# Mutating a nanobody against a RidA family protein

The target is a RidA family protein from Pseudomonadota: MPKEIIHSQSAPTTGFTNQNTPSPLAQAIRAGDFLYVSGQGPLNPETKEVVSEDIREQTVQVLTNLRSVLEAGGATMAQVVNMRVCLRDVADFPAFNETFREFMQGEKTTRTCTGGTPHRKGVNVEVDCVAYLG

The starting nanobody, numbered sequentially along its chain: EVQLLESGGGEVQPGGSLRLSCAASGSGFDRADMSWYRQAPGKQREWVSTILYDETKFYAESVKGRFTISRDNAKNTLYLQMSSLRAEDTAVYYCARTDYYIDPSKKAKAYWGQGTLVTVKP

A model of the two together, with the target as the first chain:
């Protein structure tokens, strides 16, 4: 079955590093019953800028961007079965996790959270996910 | 057209309370995510709190436990109840609204109010 490219104008362009270079990434790809969503940073989708240095605000924006891409692919946050989280500073984990817990409203998913360096300057958290549509 | 108008600012003693309101015009308030930001003189704008359309609430560390965000979708109004106010809470407070669309062809749209001044006296 062919993969399907998914895009939402309510979420930032994924993989964009300057306006003259096309992104090599899709925001999401649907493959059978699964939707694979590229890592989302805390970019304001209108301005394309990182919302702030605040980890809680960044986490809300990241998860809101994931929500927009999921909806464009016909999925909801409740259908997410896996997430990978990259935190620039692992000391942010308690604030990130509290915000994440509130956002998910009791919905369960699998998750790996690691320290690392998200590639975009100013980004303190980046999250990708997989949703099951079946 | 969406317009946002803040009110309820004023002067208050340390430890005091204020309730800010943000009246929204236009349609779609019940599907919008709403936020409060603040800006002290000479400083960058700072996120205070966000309430999603489903009423899920988030707070900046500096205000957690002292401020409560809420919304009344019947009145198209966003609120911020501020208590235990401190001098560092002095700022112009701005209401912000972001519309996100299920329709993948529609861009997210942000709206800002004009601000209301809160002054906490020394």
């Amino acid at each position: 079955m062919p993969k399907e490219i998914i895009h939402s104008q309510s979420a930032p362009t994924t993989g964009f590093t300057n306006q003259n270079t096309p992104s090599p990434l899709a925001q999401a790809i649907r493959a059978g019953d699964f939707l694979y969503v590229s890592g989302q940073g805390p970019l304001n989708p209108e301005t394309k800028e990182v919302v702030s240095e605040d980890i809680r605000e960044q986490t809300v924006q990241v998860l809101t961007n994931l929500r927009s891409v999921l909806e464009a692919g016909g999925a909801t946050m409740a259908q997410v079965v896996n997430m990978r989280v990259c935190l620039r500073d692992v000391a942010d984990f308690p604030a990130f996790n509290e915000t994440f817990r509130e956002f998910m409203q009791g919905e369960k998913t699998t998750r790996t959270c690691t320290g690392g360096t998200p590639h975009r300057k100013g980004v303190n958290v980046e999250v990708d996910c997989v949703a099951y549509l079946g | 057209e969406v317009q946002l108008l803040e009110s309820g600012g004023g002067e208050v003693q340390p430890g005091g309370s204020l309730r800010l309101s943000c009246a929204a015009s236009g349609s779609g308030f019940d599907r919008a995510d709403m936020s409060w930001y603040r800006q002290a003189p000479g400083k960058q704008r700072e996120w205070v709190s966000t309430i999603l359309y489903d009423e899920t609430k988030f707070y900046a560390e500096s205000v957690k436990g002292r401020f409560t965000i809420s919304r009344d979708n019947a009145k198209n109004t966003l609120y911020l109840q501020m208590s235990s106010l401190r001098a560092e809470d002095t700022a112009v407070y701005y209401c912000a609204r972001t519309d996100y669309y299920i329709d993948p062809s529609k861009k997210a749209k942000a709206y800002w109010g004009q601000g209301t001044l809160v002054t906490v006296k020394p």

All structures and changes in binding here are computed predictions, not measurements.

## CDR2 and the target's helices

What does E55G/F58V do in the binder's CDR2?

Predicted affinity falls sharply. In the parent sequence, E55 has no stable contact with the target, while F58 rests against the target's helical residues V60, T99, E102 and F103. The variant cannot be placed reliably on the target. Valine may be too small to cover this patch, though the flexible glycine could also unsettle the loop.

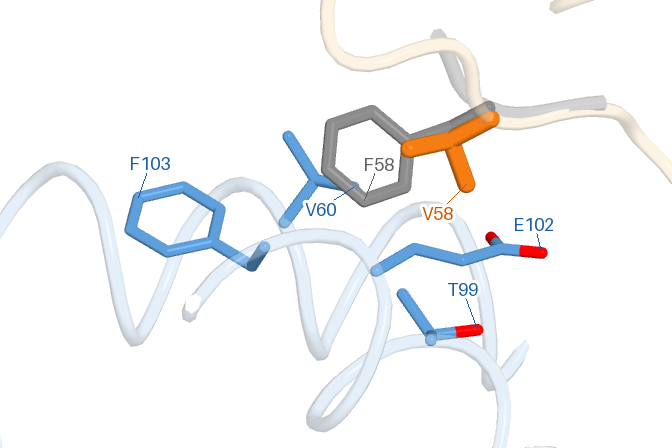
F58V is shown with target V60, T99, E102 and F103, with the old side chain gray, the new one orange and target residues blue. The close-ups each come from a single predicted structure, whose polar contacts are dashed; the discussion ignores those that don't recur across predictions.

How does Y53F, in the same loop, fare?

It scores far below the parent sequence. Binder Y53 only grazes target R67, yet removing its hydroxyl leaves no dependable model of the complex. That faint contact does not explain so large a loss.

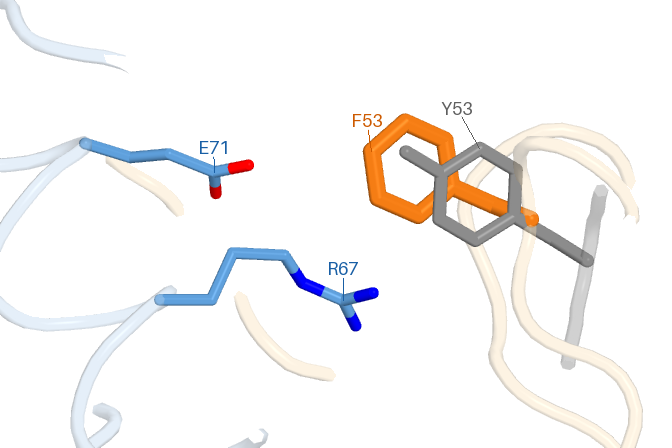
Y53F is shown with target R67 and E71.

## CDR3 at the target's S10 loop, and CDR2 position 58

What happens with Y101R in CDR3?

Predicted affinity rises, and R101 joins the parent sequence. Tyrosine and arginine both hydrogen-bond to target S10 through the backbone. Nearby, binder P104 gains packing against target A72, so the benefit may come indirectly, from how the loop sits.

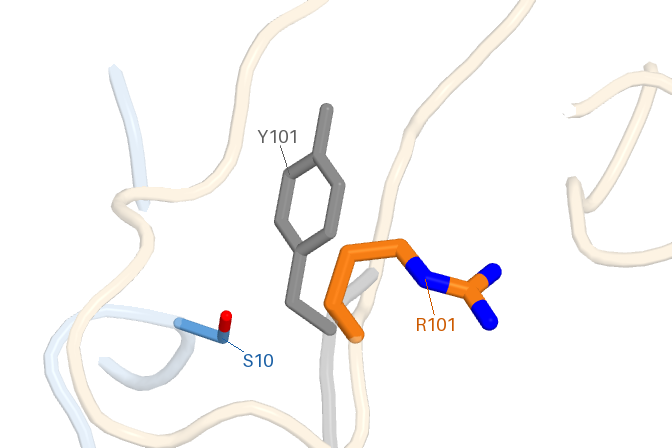
Y101R is shown with target S10.

And with P104T, further along the loop?

Predicted affinity is lower. Threonine keeps proline's backbone hydrogen bond with target Q9 and its packing against A72, but loses contact with S8. Binder K106 also loses its backbone-to-backbone bond with target S10. Proline's rigid ring may hold CDR3 in a shape that matches this target loop.

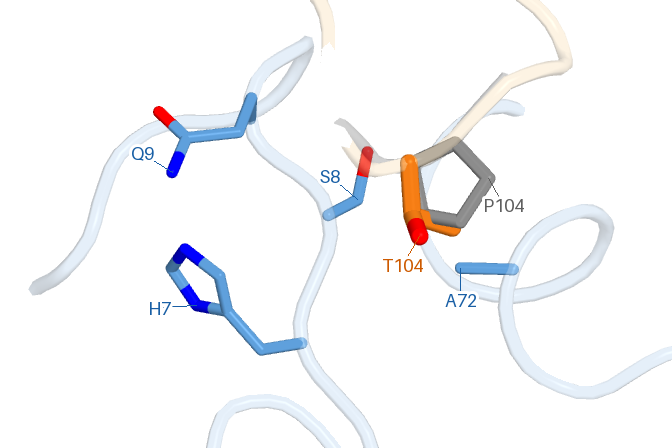
P104T is shown with target H7, S8, Q9 and A72.

What comes of F58K/D103E?

The pair scores far below the parent sequence, and no reliable binding arrangement emerges. Binder D103 only brushes target S10, whereas F58 covers the patch around target V60 and F103. A charged lysine is probably a poor substitute for an aromatic ring there, although this trial does not separate the mutations.

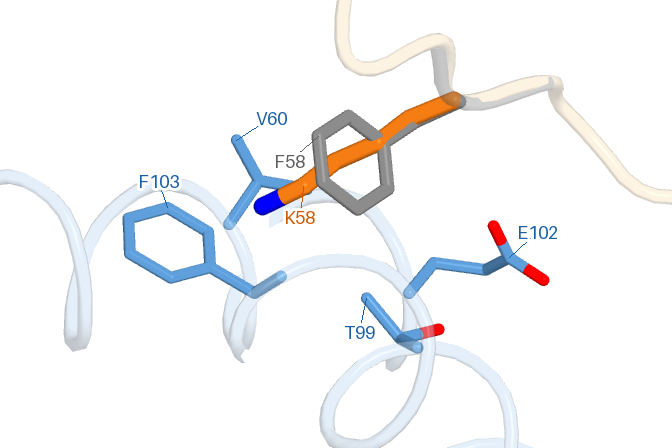
F58K, with the variant laid onto the earlier design's pose, is shown with target V60, T99, E102 and F103.

How does R101Y/K106H compare?

Predicted affinity falls. Both positions keep their backbone hydrogen bonds to target S10, but binder P104 loses its packing against target A72. That contact arrives with R101 and leaves with it, which suggests that the return to tyrosine contributes. The histidine's share is uncertain.

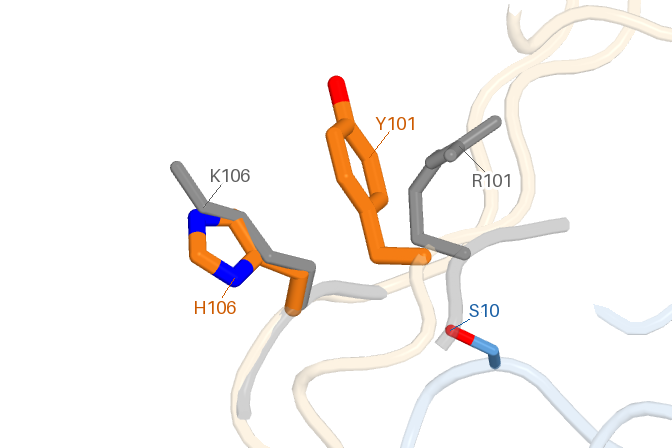
R101Y and K106H are shown with target S10.

Does K107A change anything?

Predicted affinity is about the same, and the parent sequence keeps K107. The lysine lies against target Q9, while alanine only skims Q9 and S10. The long side chain's packing seems to add little.

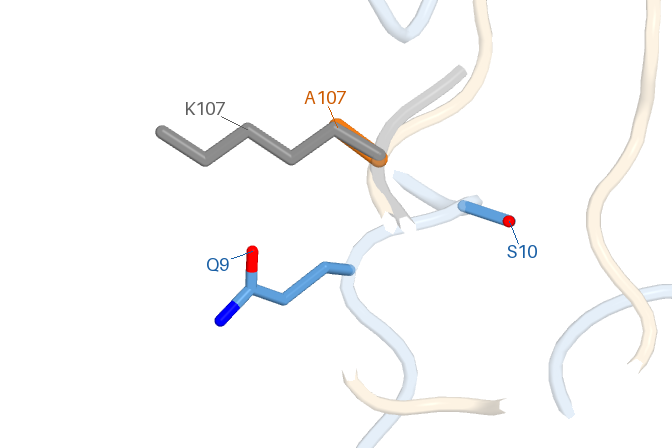
K107A is shown with target Q9 and S10.

Where does F58L/P104S land?

It scores far below the parent sequence, with its position on the target left uncertain. The mutations remove both the aromatic ring against the target's helices and the proline beside target S8, Q9 and A72. Leucine is hydrophobic but lacks a flat face, and serine is more flexible than proline, so either could contribute.

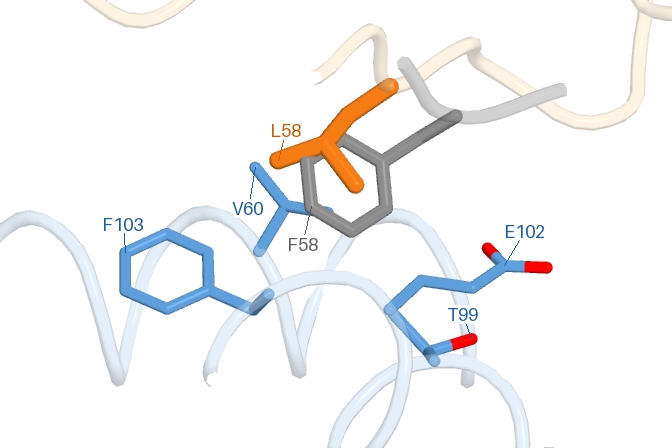
F58L is shown with target V60, T99, E102 and F103.

## The end of CDR3, near target E46 and Q9

What is the effect of K109R/A110S?

Predicted affinity is higher, and both mutations enter the parent sequence. Binder K109 forms a salt bridge with target E46, which R109 hardly reaches. S110, however, keeps alanine's backbone hydrogen bond to E46 and adds another through its hydroxyl. A small donor suits a carboxylate and may outweigh the lost bridge, but neither mutation is tested alone.

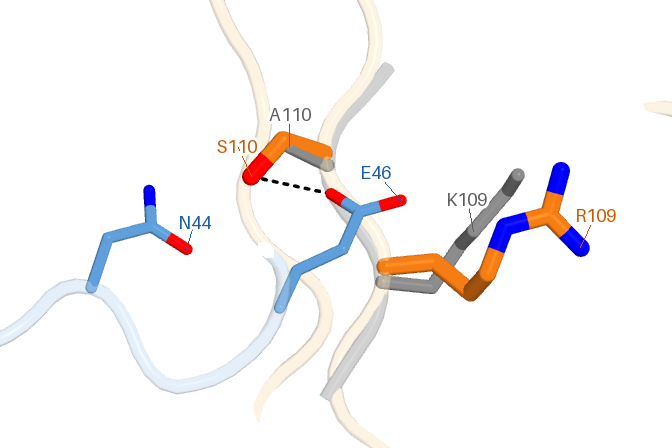
K109R and A110S are shown with target N44 and E46.

What about K107P?

It scores below the parent sequence. Lysine's packing against target Q9 dwindles to a glancing contact. Since alanine gives up the same packing at no clear cost, the likelier cause is the constraint proline puts on the backbone.

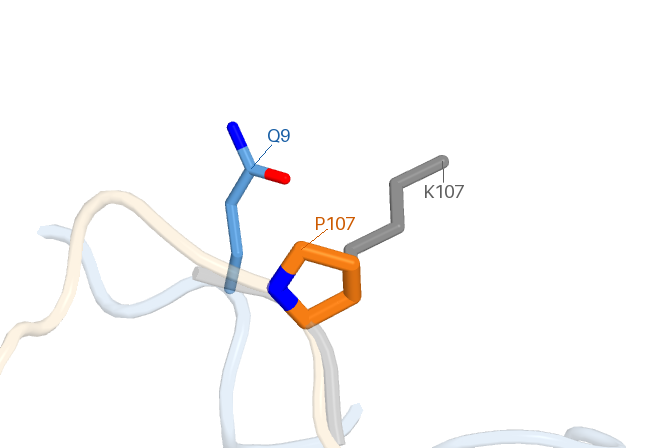
K107P is shown with target Q9.

## CDR2 and CDR3 across the helices and loops

What follows from Y53R/T98R?

Predicted affinity rises, and the parent sequence takes on both arginines. Like the tyrosine in this parent sequence, R53 lies against target R67, but it adds a salt bridge to E71 that may offset the closeness of the positive charges. Binder T98 has no lasting contact, whereas R98 hydrogen-bonds to target Q61 and packs against P45. Meanwhile, binder A108 leaves P45 and gains a backbone hydrogen bond to target S10. Either arginine, or both, could account for the rise.

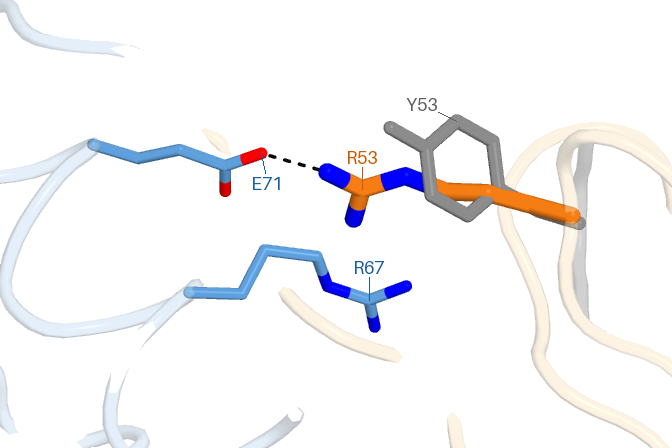
Y53R is shown with target R67 and E71.

How does the design respond to R53Y/K106Y?

Predicted affinity falls steeply. Binder Y53 still meets target R67 but cannot form the salt bridge to E71. Y106 keeps a backbone hydrogen bond to target S10 and adds a backbone-to-backbone one, while binder A108 loses its own bond to S10. New contacts from binder Y100 to target E71, and from binder K107 to target Q9, do not compensate. The missing salt bridge is a plausible cause, though the tyrosine at 106 may share the blame.

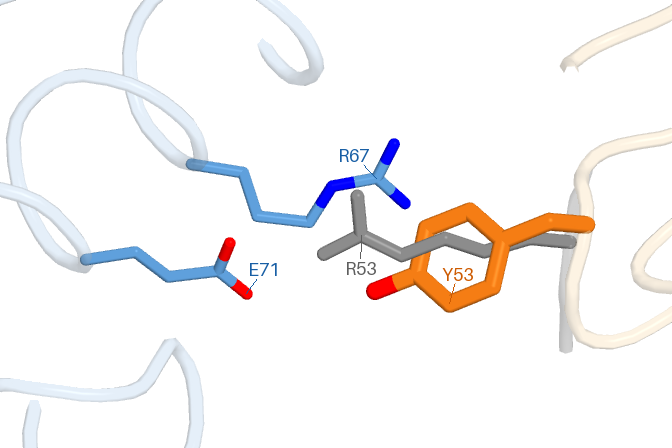
R53Y is shown with target R67 and E71.

What does T56V/S110Y bring?

This variant scores below the parent sequence. At binder position 56, valine rests against target Q105 as threonine does. Y110 spreads over target N44, P45 and E46 but gives up serine's hydrogen bonds to E46, while binder R98 gains a bond to target N65. The E46 loop may favor hydrogen bonding over bulk, though a cost from valine cannot be excluded.

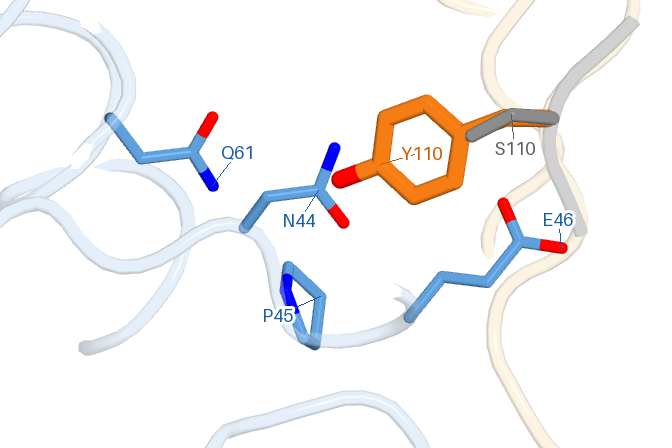
S110Y is shown with target N44, P45, E46 and Q61.

How does L52I/Y100W turn out?

Predicted affinity is much lower. Isoleucine keeps leucine's packing against target F103. Binder Y100 lightly touches target S10, Q61, T64, R67 and S68, whereas W100 only grazes E71. Binder A108 trades its backbone bond to target S10 for packing against P45, and binder K107 settles against target Q9. The larger ring may displace CDR3, but these contacts do not establish which mutation does the harm.

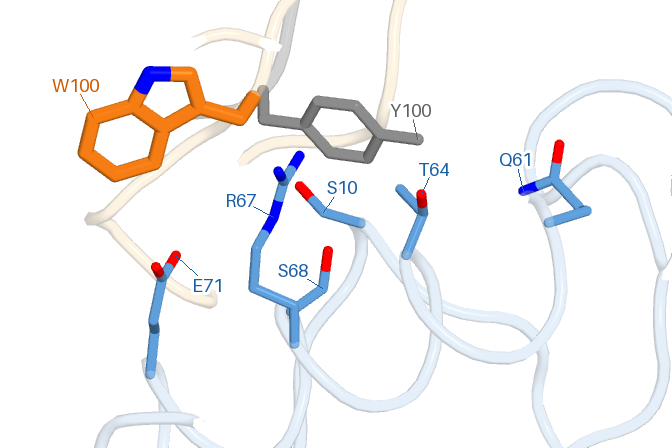
Y100W is shown with target S10, Q61, T64, R67, S68 and E71.

What does A108D do?

Predicted affinity falls. Aspartate still sits against target S10, with a side-chain hydrogen bond replacing alanine's backbone bond. Elsewhere, binder R53 loses its packing against target R67, and binder R98 and P104 lose their hydrogen bonds to target Q61 and Q9, respectively. Although binder Y100 gains packing against target T64, the larger, charged residue appears to disturb the wider interface.

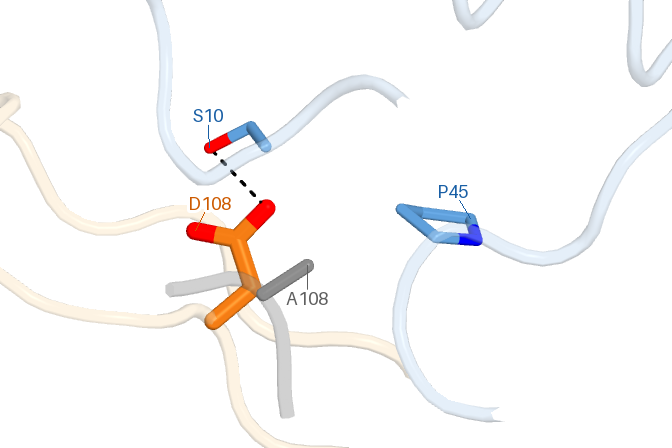
A108D is shown with target S10 and P45.

## The whole interface

The best design carries Y53R/T98R/Y101R/K109R/A110S. It scores far above the starting nanobody, and its interface is predicted with confidence.

Its sequence is: EVQLLESGGGEVQPGGSLRLSCAASGSGFDRADMSWYRQAPGKQREWVSTILRDETKFYAESVKGRFTISRDNAKNTLYLQMSSLRAEDTAVYYCARRDYRIDPSKKARSYWGQGTLVTVKP

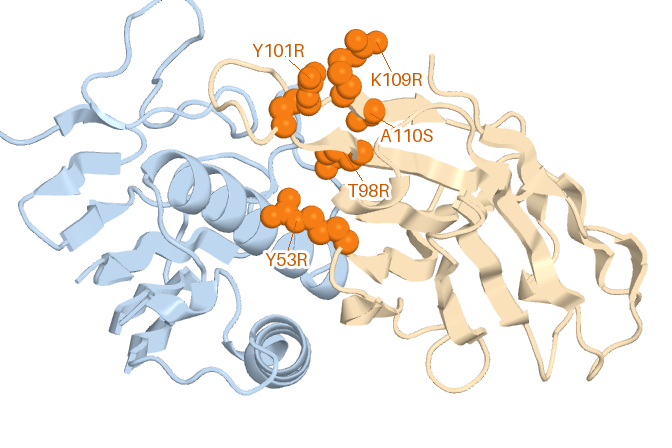
The final complex is shown with the target pale blue, the binder pale orange and the side chains that differ from the start as orange spheres.

What does this target want from a binder?

On the helices, the predictions favor an aromatic binder F58 against target V60, T99, E102 and F103, with hydrophobic L52 alongside. Every variant replacing F58 scores far lower, though each carries another mutation too. Untested contacts complete this face: binder D33, E61 and K64 form salt bridges with target R67, R56 and E98, respectively, and the framework's Y37 and W47 meet target E57.

The predictions also favor arginines at binder positions 53 and 98, introduced together, which reach target E71 and Q61. Along the target's loops, they favor a CDR3 whose backbone bonds to target Q9 and S10, with arginine at 101, a rigid proline at 104 and a small alanine at 108. A small hydrogen-bond donor at 110, tested alongside R109, appears to suit target E46.

They disfavor phenylalanine at binder position 53, threonine at 104, aspartate at 108 and proline at 107, where alanine is tolerated. On the weaker evidence of paired mutations, tryptophan at 100 and tyrosine at 106 or 110 are also best avoided.